A binder for this site has to cover a patch of small and hydrophobic side chains while also accommodating the charged groups beside it and the loop at the start of the target's chain. The target is a contact-dependent growth inhibition system immunity protein from Nocardioides, possibly a single domain of it, and the binder is a 65-residue minibinder. The structures and binding outcomes described here are all computed, with no affinity measurements behind them.

Target sequence: MSRSALSTFVGVYLDEDIFENYANEFEAVDDFAGKNPELASKLPAEILSVLGTHDDEASLEALLQEFGIGIDTDGLTYREWLTQIADRVRAATV

Starting binder: SAEEILDRIAEILVDIYDAWLKRNGGSASDEEKRQVLSTLEEIYRILAPIVERLAAEAEEAAASQ

Predicted complex (target, then binder):
């Protein structure tokens, strides 16, 4: 179960300083996909595997904190939030 | 390896979802989309330990040669 795309995206792009560079995390997704197309193409599958193997919010939170997430999900559950990230990166890759 | 096999399985499941969206995404509700994706996630959950076990058994057999 490779998680290198998710770990890189969360740790590099979604740190505490994200809003110095992006209006929101979905702009960060677009930039990640543009600069890292091979990793971005793997991200939807990695998110599916995470959602398939982590069935409660506490386990999803712990995983994202392990990867160094520095933002809140703005009222969404982590499952909802990860689904939106996967949808956005899917739209940003061909 | 188990990791490579599971990565391929996840990619296939995403491709199935993408194909389903292409046919149905214009008419499907958000709840229908969530149910389809949830089903694919559960398929991955069921397969993952099986693949890990089979790969471990294959590696053990190869190491004994």
């Amino acid at each position: 179960m490779s998680r290198s795309a998710l770990s890189t995206f969360v740790g590099v792009y979604l740190d505490e300083d994200i809003f110095e560079n992006y209006a929101n995390e979905f702009e960060a997704v677009d930039d990640f996909a543009g600069k890292n197309p091979e990793l971005a193409s793997k991200l939807p599958a990695e998110i599916l595997s995470v959602l398939g193997t982590h069935d409660d919010e506490a386990s999803l939170e712990a995983l994202l904190q392990e990867f160094g997430i520095g933002i809140d999900t703005d009222g969404l559950t982590y499952r909802e939030w990860l689904t939106q990230i996967a949808d956005r990166v899917r739209a940003a890759t061909v | 390896s188990a990791e490579e096999i599971l990565d391929r399985i996840a990619e296939i499941l995403v491709d199935i979802y993408d194909a389903w969206l292409k046919r149905n995404g214009g008419s499907a509700s958000d709840e229908e989309k969530r149910q389809v994706l949830s089903t694919l996630e559960e398929i991955y959950r069921i397969l993952a330990p099986i693949v890990e076990r089979l790969a471990a058994e294959a590696e053990e057999a190869a190491a004994s040669q």

In the starting model, the binder's first helix lays Ala10, Leu13 and Val14 over the target patch formed by Pro44, Ala45 and Leu48. Binder Glu3 meets target Met1, while binder Tyr17 rests against target Arg90 and binder Asp18 forms a salt bridge with that arginine. From the second helix, Glu41 reaches the target's Leu51 and Arg79, Tyr44 its Met1, Leu48, Ser49 and Thr53, and Arg45 its Gly52. Every substitution below is in the binder, and each candidate is built from and compared with the current lead, initially this starting design.

Glutamine in place of Leu37, in the second helix, gives a predicted gain. The leucine only grazes target Leu48 and Thr83, whereas the glutamine forms a hydrogen bond with target Asp87. An amide can donate to a carboxylate as a hydrocarbon cannot, so the gain plausibly comes from exchanging marginal packing for a specific polar interaction. This candidate becomes the current lead.

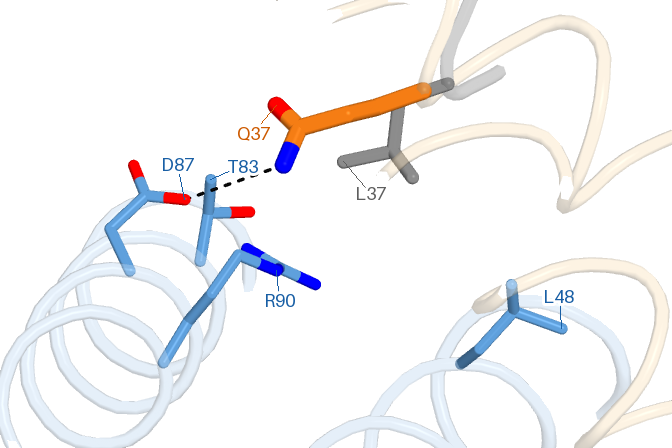
Glutamine in place of Leu37 near target Leu48, Thr83, Asp87 and Arg90, with the old side chain in gray, the new one in orange and target residues in blue. The close-ups each come from a single predicted structure, whose polar contacts are dashed; the text follows the consensus of the predictions, so the two can differ.

With asparagine in place of Ser64, predicted binding is essentially unchanged. The position lies at the far end of the second helix, and neither small polar residue keeps in touch with the target. Serine stays.

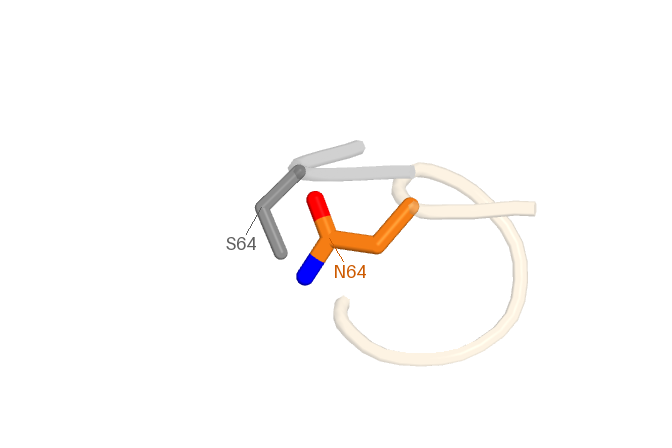
Asparagine in place of Ser64, with no target residue near enough to draw.

The next candidate has lysine in place of Leu6 and tyrosine in place of Ala62, and it is a better predicted binder. In the first helix, Leu6 has no lasting contact with the target, while the lysine just brushes target Met1. Position 62, in the second helix, is out of contact with either side chain. So faint a change explains little, and the credit cannot be divided between the substitutions. Both enter the current lead.

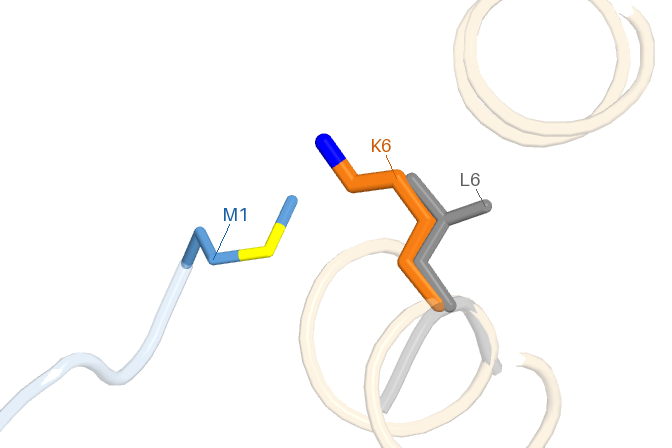
Lysine in place of Leu6, beside target Met1.

Arginine in place of Asp15 reduces predicted binding. Neither residue at this first-helix position engages the target, so the contacts offer no explanation. Reversing the charge could alter electrostatics within the binder or at longer range, but that is conjecture. Aspartate is retained.

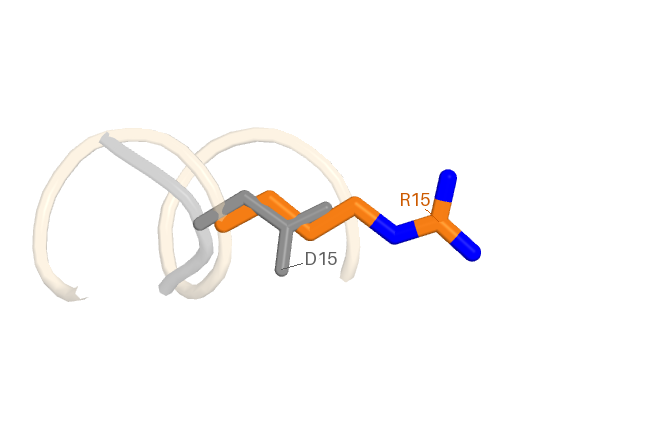
Arginine in place of Asp15, with no target residue in drawing range.

Tryptophan in place of Glu41 leaves predicted binding about where it was. The glutamate lies against target Leu51 and forms a salt bridge with target Arg79. The indole gives up that charge pairing but spreads across the target's Leu48, Leu51 and Arg79, so broader packing may make up for the missing bridge. The current lead keeps glutamate.

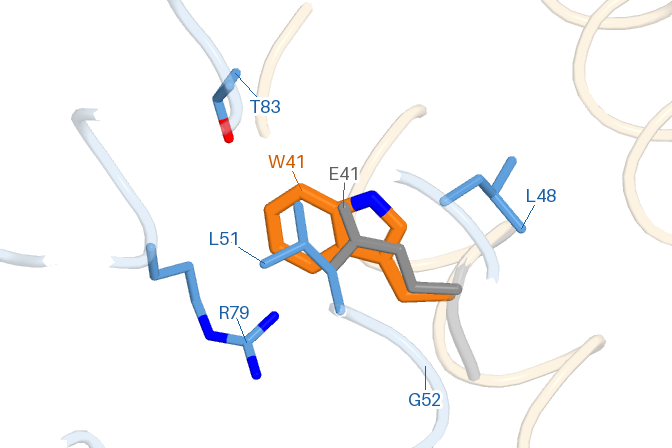
Tryptophan in place of Glu41, among target Leu48, Leu51, Gly52, Arg79 and Thr83.

Leucine in place of Glu41 likewise makes no appreciable difference to the prediction. It preserves the contact with target Leu51 but not the bridge to Arg79, and binder Val14 loses touch with target Leu48. Since leucine does about as well without the indole's extra reach, the salt bridge appears dispensable here. Contact with Leu51 is what all three side chains share. Glutamate again stays.

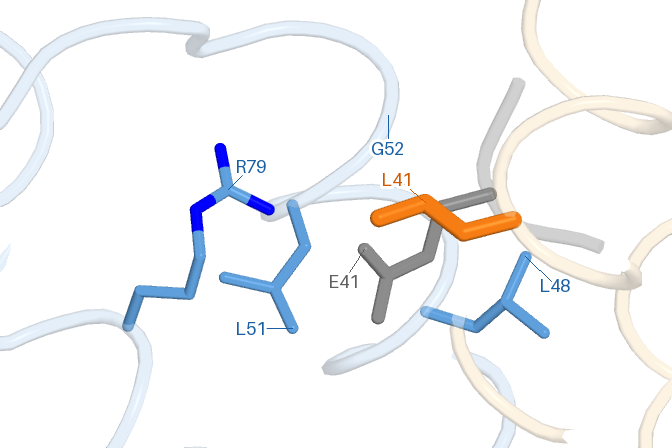
Leucine in place of Glu41, near target Leu48, Leu51, Gly52 and Arg79.

Arginine in place of Lys22, glutamate in place of Asp30 and glutamate in place of Pro49 together produce a predicted gain. None of these positions, the first in helix one and the others in helix two, holds a contact with the target before or after. Proline lacks a backbone amide hydrogen and disrupts helices, and glutamate generally suits a helix better than aspartate, so a better-formed binder is one possible cause. No single substitution can be credited, and all three pass into the current lead.

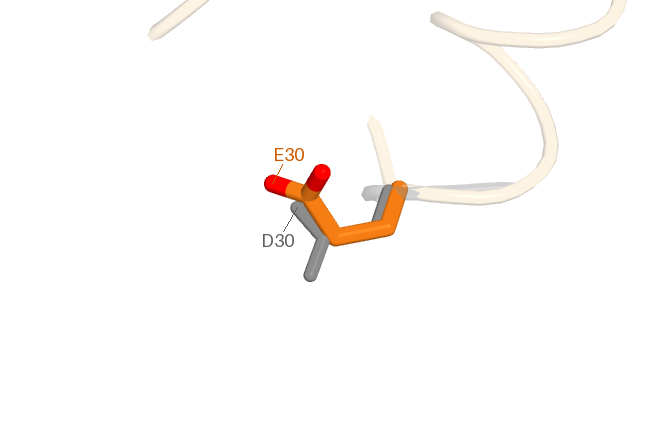
Glutamate in place of Asp30, with no target residue close enough to show.

When phenylalanine goes in place of Tyr44, the modelled interface improves. In the current lead the tyrosine lies against the target's Leu48, Ser49 and Thr53; phenylalanine keeps these partners and also reaches Met1. That methionine now makes steady contact with binder Lys6 and parts from binder Ala10. The side chains differ only by a hydroxyl, and its removal probably lets the ring settle more comfortably beside the nonpolar methionine. Phe44 is carried forward.

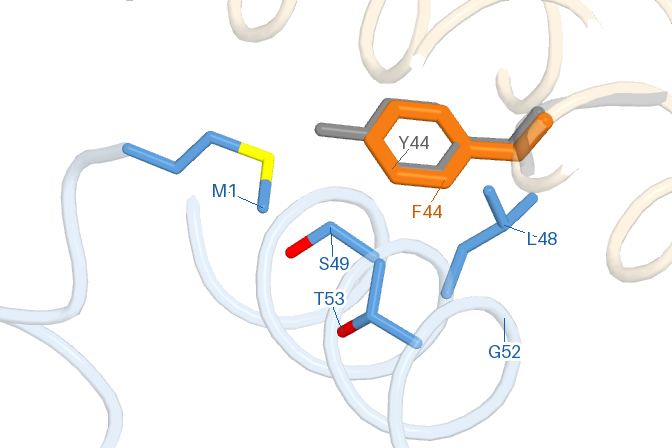
Phenylalanine in place of Tyr44, with target Met1, Leu48, Ser49, Gly52 and Thr53.

Isoleucine in place of Phe44 brings a large predicted loss. Of the ring's target partners, only Ser49 remains, and binder Leu13 also comes away from target Leu48. New contacts appear, with binder Asp7 against target Ser2, binder Leu40 against target Leu48 and a hydrogen bond from binder Gln37 to target Thr83, but they evidently do not compensate. Hydrophobicity alone seems insufficient: a short, branched side chain cannot span the surface that the flat ring covers. Phenylalanine stays.

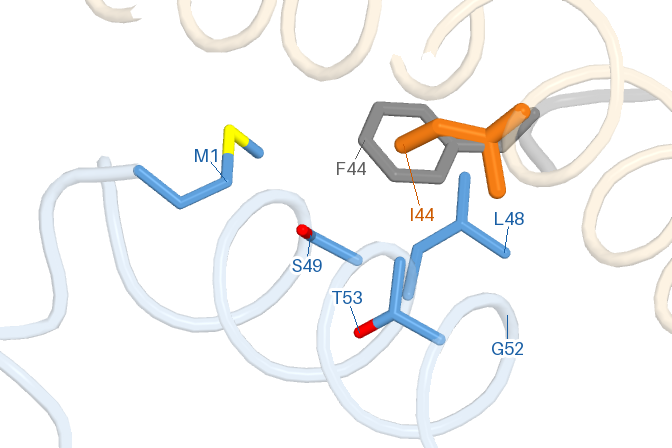
Isoleucine in place of Phe44, facing target Met1, Leu48, Ser49, Gly52 and Thr53.

Glycine in place of Ala10 is predicted to destabilize the complex. The alanine's methyl group sits against target Ala45, whereas glycine only skims Ala45 and Met1. Binder Lys6 also loses target Met1, and binder Val14 loses target Leu48. Removing the methyl probably leaves a gap, and glycine's flexibility may loosen the first helix as well. The current lead keeps alanine.

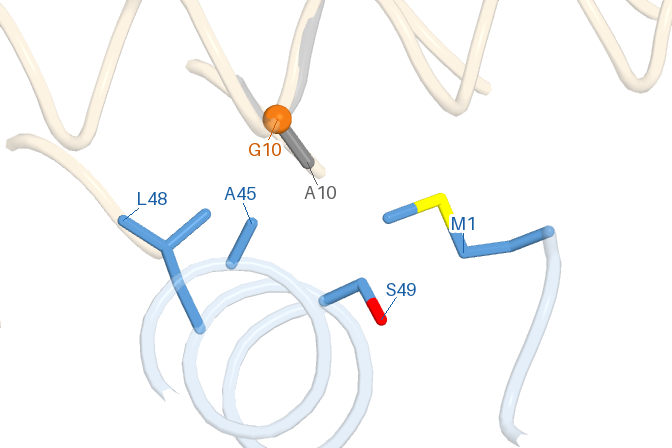
Glycine in place of Ala10, near target Met1, Ala45, Leu48 and Ser49.

A candidate with leucine in place of Glu41 and glutamine in place of Phe44 is a far poorer predicted binder. It cannot be placed reliably on the target, so there are no new contacts to compare with those of the glutamate and the ring. Leu41 alone was tolerated in an earlier lead, which casts suspicion on putting a polar amide where phenylalanine covers target Met1 and Leu48, although Gln44 is not tested alone. Neither substitution is kept.

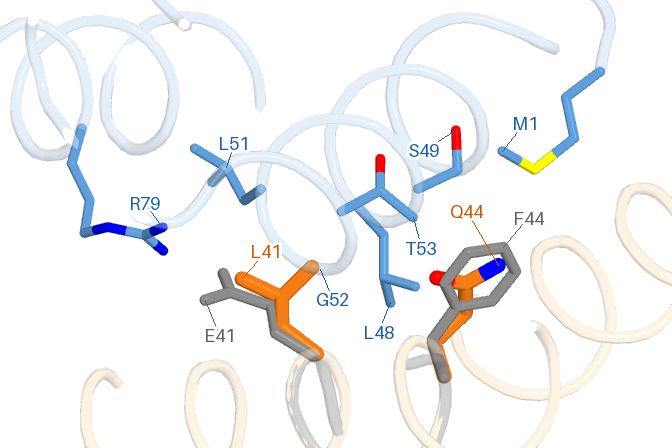
Glutamine in place of Phe44 and leucine in place of Glu41, overlaid on the current lead's pose with target Met1, Leu48, Ser49, Leu51, Gly52, Thr53 and Arg79.

With aspartate in place of Glu30 and tyrosine in place of Phe44, both returns to starting residues, the modelled interface deteriorates. Position 30 remains out of contact. Tyrosine keeps the target's Leu48, Ser49 and Thr53 but not Met1, which again touches binder Ala10 and leaves binder Lys6. Binder Arg34 also loses its packing against target Thr83 and its salt bridge with target Asp87. The result agrees with the earlier preference for phenylalanine, though Asp30 may contribute. The current lead stands.

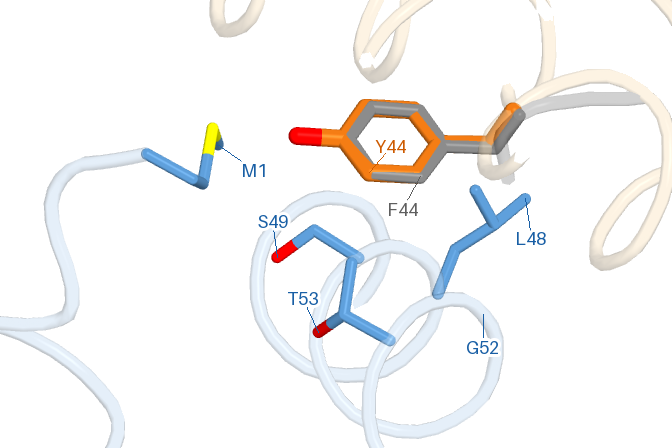
Tyrosine in place of Phe44, alongside target Met1, Leu48, Ser49, Gly52 and Thr53.

Combining asparagine in place of Asp7, serine in place of Leu13 and methionine in place of Phe44 sharply reduces predicted binding. No dependable binding arrangement emerges. In the current lead, Asp7 lies against target Met1 and hydrogen-bonds to the backbone of target Ser2, while Leu13 and Phe44 both cover target Leu48. Thinning that hydrophobic cover from both helices while neutralizing the aspartate could account for the loss, but the individual effects are unknown. The candidate is set aside.

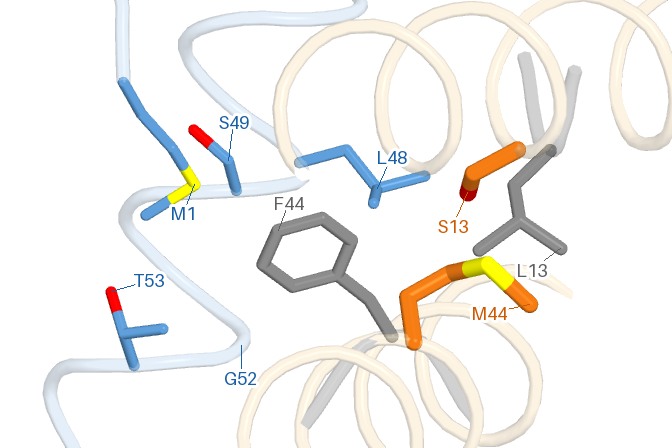
Methionine in place of Phe44 and serine in place of Leu13, overlaid on the current lead's pose with target Met1, Leu48, Ser49, Gly52 and Thr53.

Phenylalanine in place of Lys6 causes a large predicted loss. The ring touches target Met1 just as the lysine does, but binder Glu3 loses its hydrogen bond to the Met1 backbone. A rigid, bulky group may disturb the target's chain end where a flexible, charged one fits, though the visible change is modest for so large an effect. Lysine is retained.

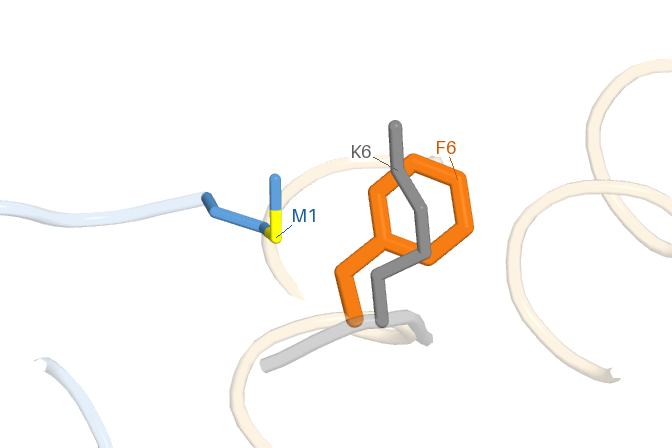
Phenylalanine in place of Lys6, next to target Met1.

Predicted binding also falls steeply with methionine in place of Lys6 and histidine in place of Phe44. Met6 has no lasting target contact, and the smaller, more polar histidine ring holds target Leu48 and Ser49 but loses Met1 and Thr53. Binder Glu3 now lies against target Met1, while binder Asp7 loses both Met1 and its hydrogen bond to target Ser2. Binder Arg34 leaves target Thr83 and comes close to target Arg79, a potentially repulsive pairing. Either substitution could drive this rearrangement, and neither is adopted.

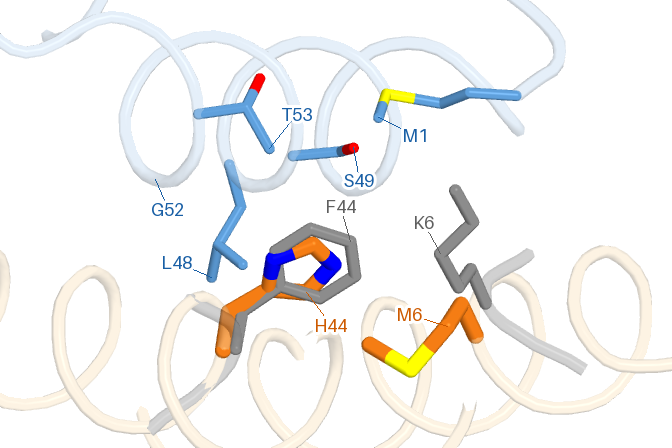
Histidine in place of Phe44 and methionine in place of Lys6, with target Met1, Leu48, Ser49, Gly52 and Thr53.

Isoleucine in place of Tyr17 is predicted to destabilize the complex severely. The tyrosine rests against target Arg90, and with isoleucine the binder has no trustworthy placement. An aromatic face suits the long chain and flat, cationic guanidinium of arginine in a way that a short aliphatic group cannot, which may be why this lone substitution costs so much. Tyr17 stays.

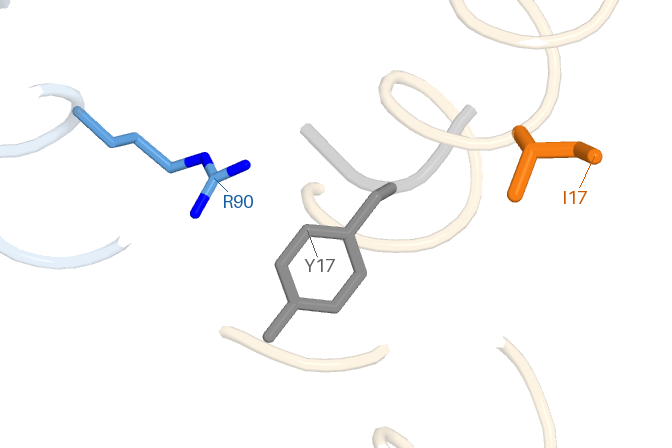
Isoleucine in place of Tyr17, overlaid on the current lead's pose beside target Arg90.

Serine in place of Arg34 makes a poorer predicted binder. From the second helix, the arginine lies along target Thr83 and forms a salt bridge with target Asp87, while serine maintains neither contact. It presumably lacks both the reach and the charge for this spot, and arginine is kept.

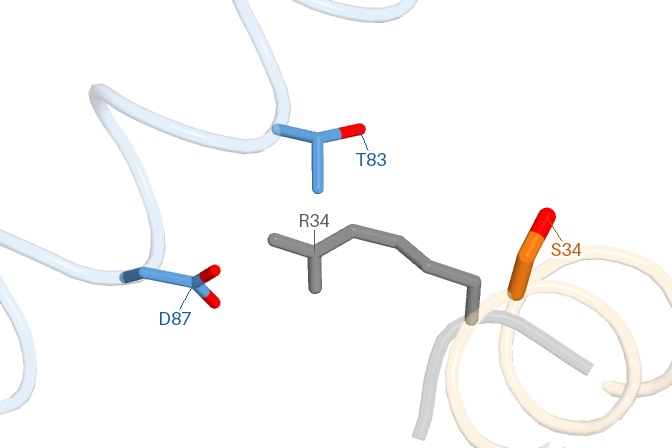
Serine in place of Arg34, opposite target Thr83 and Asp87.

Aspartate in place of Gln37 together with aspartate in place of Glu41 gives a large predicted loss. The complex is too uncertain for its contacts to be read. Asp37 would replace a hydrogen-bond donor with a negative charge facing target Asp87, and Asp41 would offer a shorter reach toward target Leu51 and Arg79. Repulsion at position 37 is an attractive explanation, given the earlier tolerance at 41, but neither aspartate is tested separately. Both are discarded.

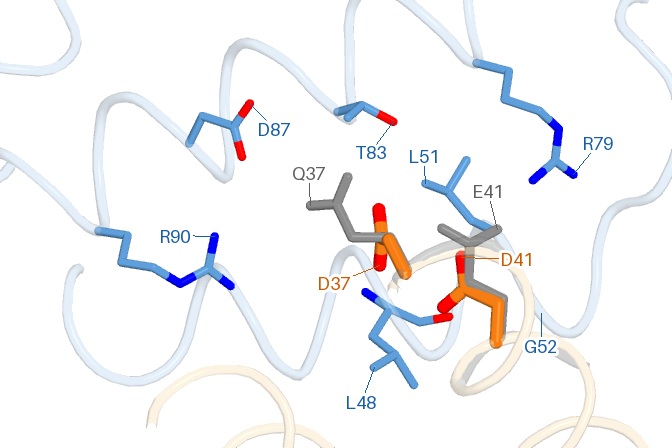
Aspartate in place of both Glu41 and Gln37, overlaid on the current lead's pose with target Leu48, Leu51, Gly52, Arg79, Thr83, Asp87 and Arg90.

The best design overall is the lead established by phenylalanine in place of Tyr44. It differs from the start by Lys6, Arg22, Glu30, Gln37, Phe44, Glu49 and Tyr62, is a far better predicted binder, and has a confidently modelled interface.

Final binder: SAEEIKDRIAEILVDIYDAWLRRNGGSASEEEKRQVQSTLEEIFRILAEIVERLAAEAEEAYASQ

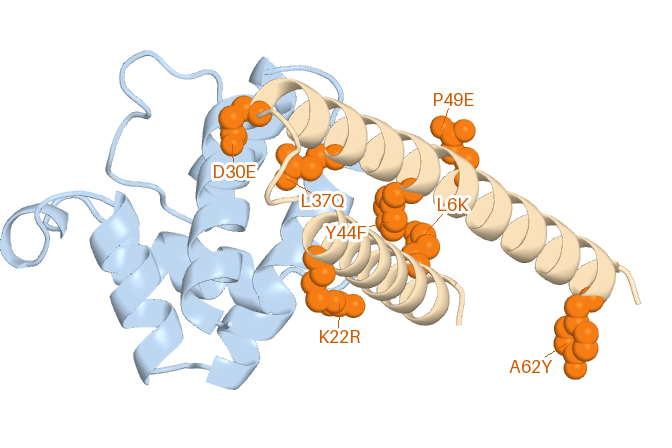
The whole final complex, with the target in pale blue, the binder in pale orange and side chains that differ from the start as orange spheres.

For this target, the predictions favor a nonpolar center with matched polar partners around it. Binder position 44 does best with phenylalanine, spanning the target's Met1, Leu48, Ser49 and Thr53; tyrosine is poorer and isoleucine much poorer. Binder Ala10, Leu13 and Val14 cover the target's Pro44, Ala45 and Leu48, and alanine is preferred to glycine at 10. Target Arg90 appears to want an aromatic residue at binder position 17, with binder Asp18 supplying a countercharge. Target Asp87 is served by hydrogen-bond donors, the binder's Arg34 and Gln37, so shortening the former or making the latter acidic looks unwise.

At the target's Met1 and Ser2, the favored arrangement is binder Lys6 flanked by Glu3 and Asp7, which hydrogen-bond to the target backbone; phenylalanine at 6 is to be avoided. Binder position 41 is more forgiving, with glutamate, leucine and tryptophan all meeting target Leu51. Positions outside the interface also affect predicted binding, so arginine at 15 is best avoided, and the substitutions at 22, 30, 49 and 62 are best kept with the groups in which they arrived.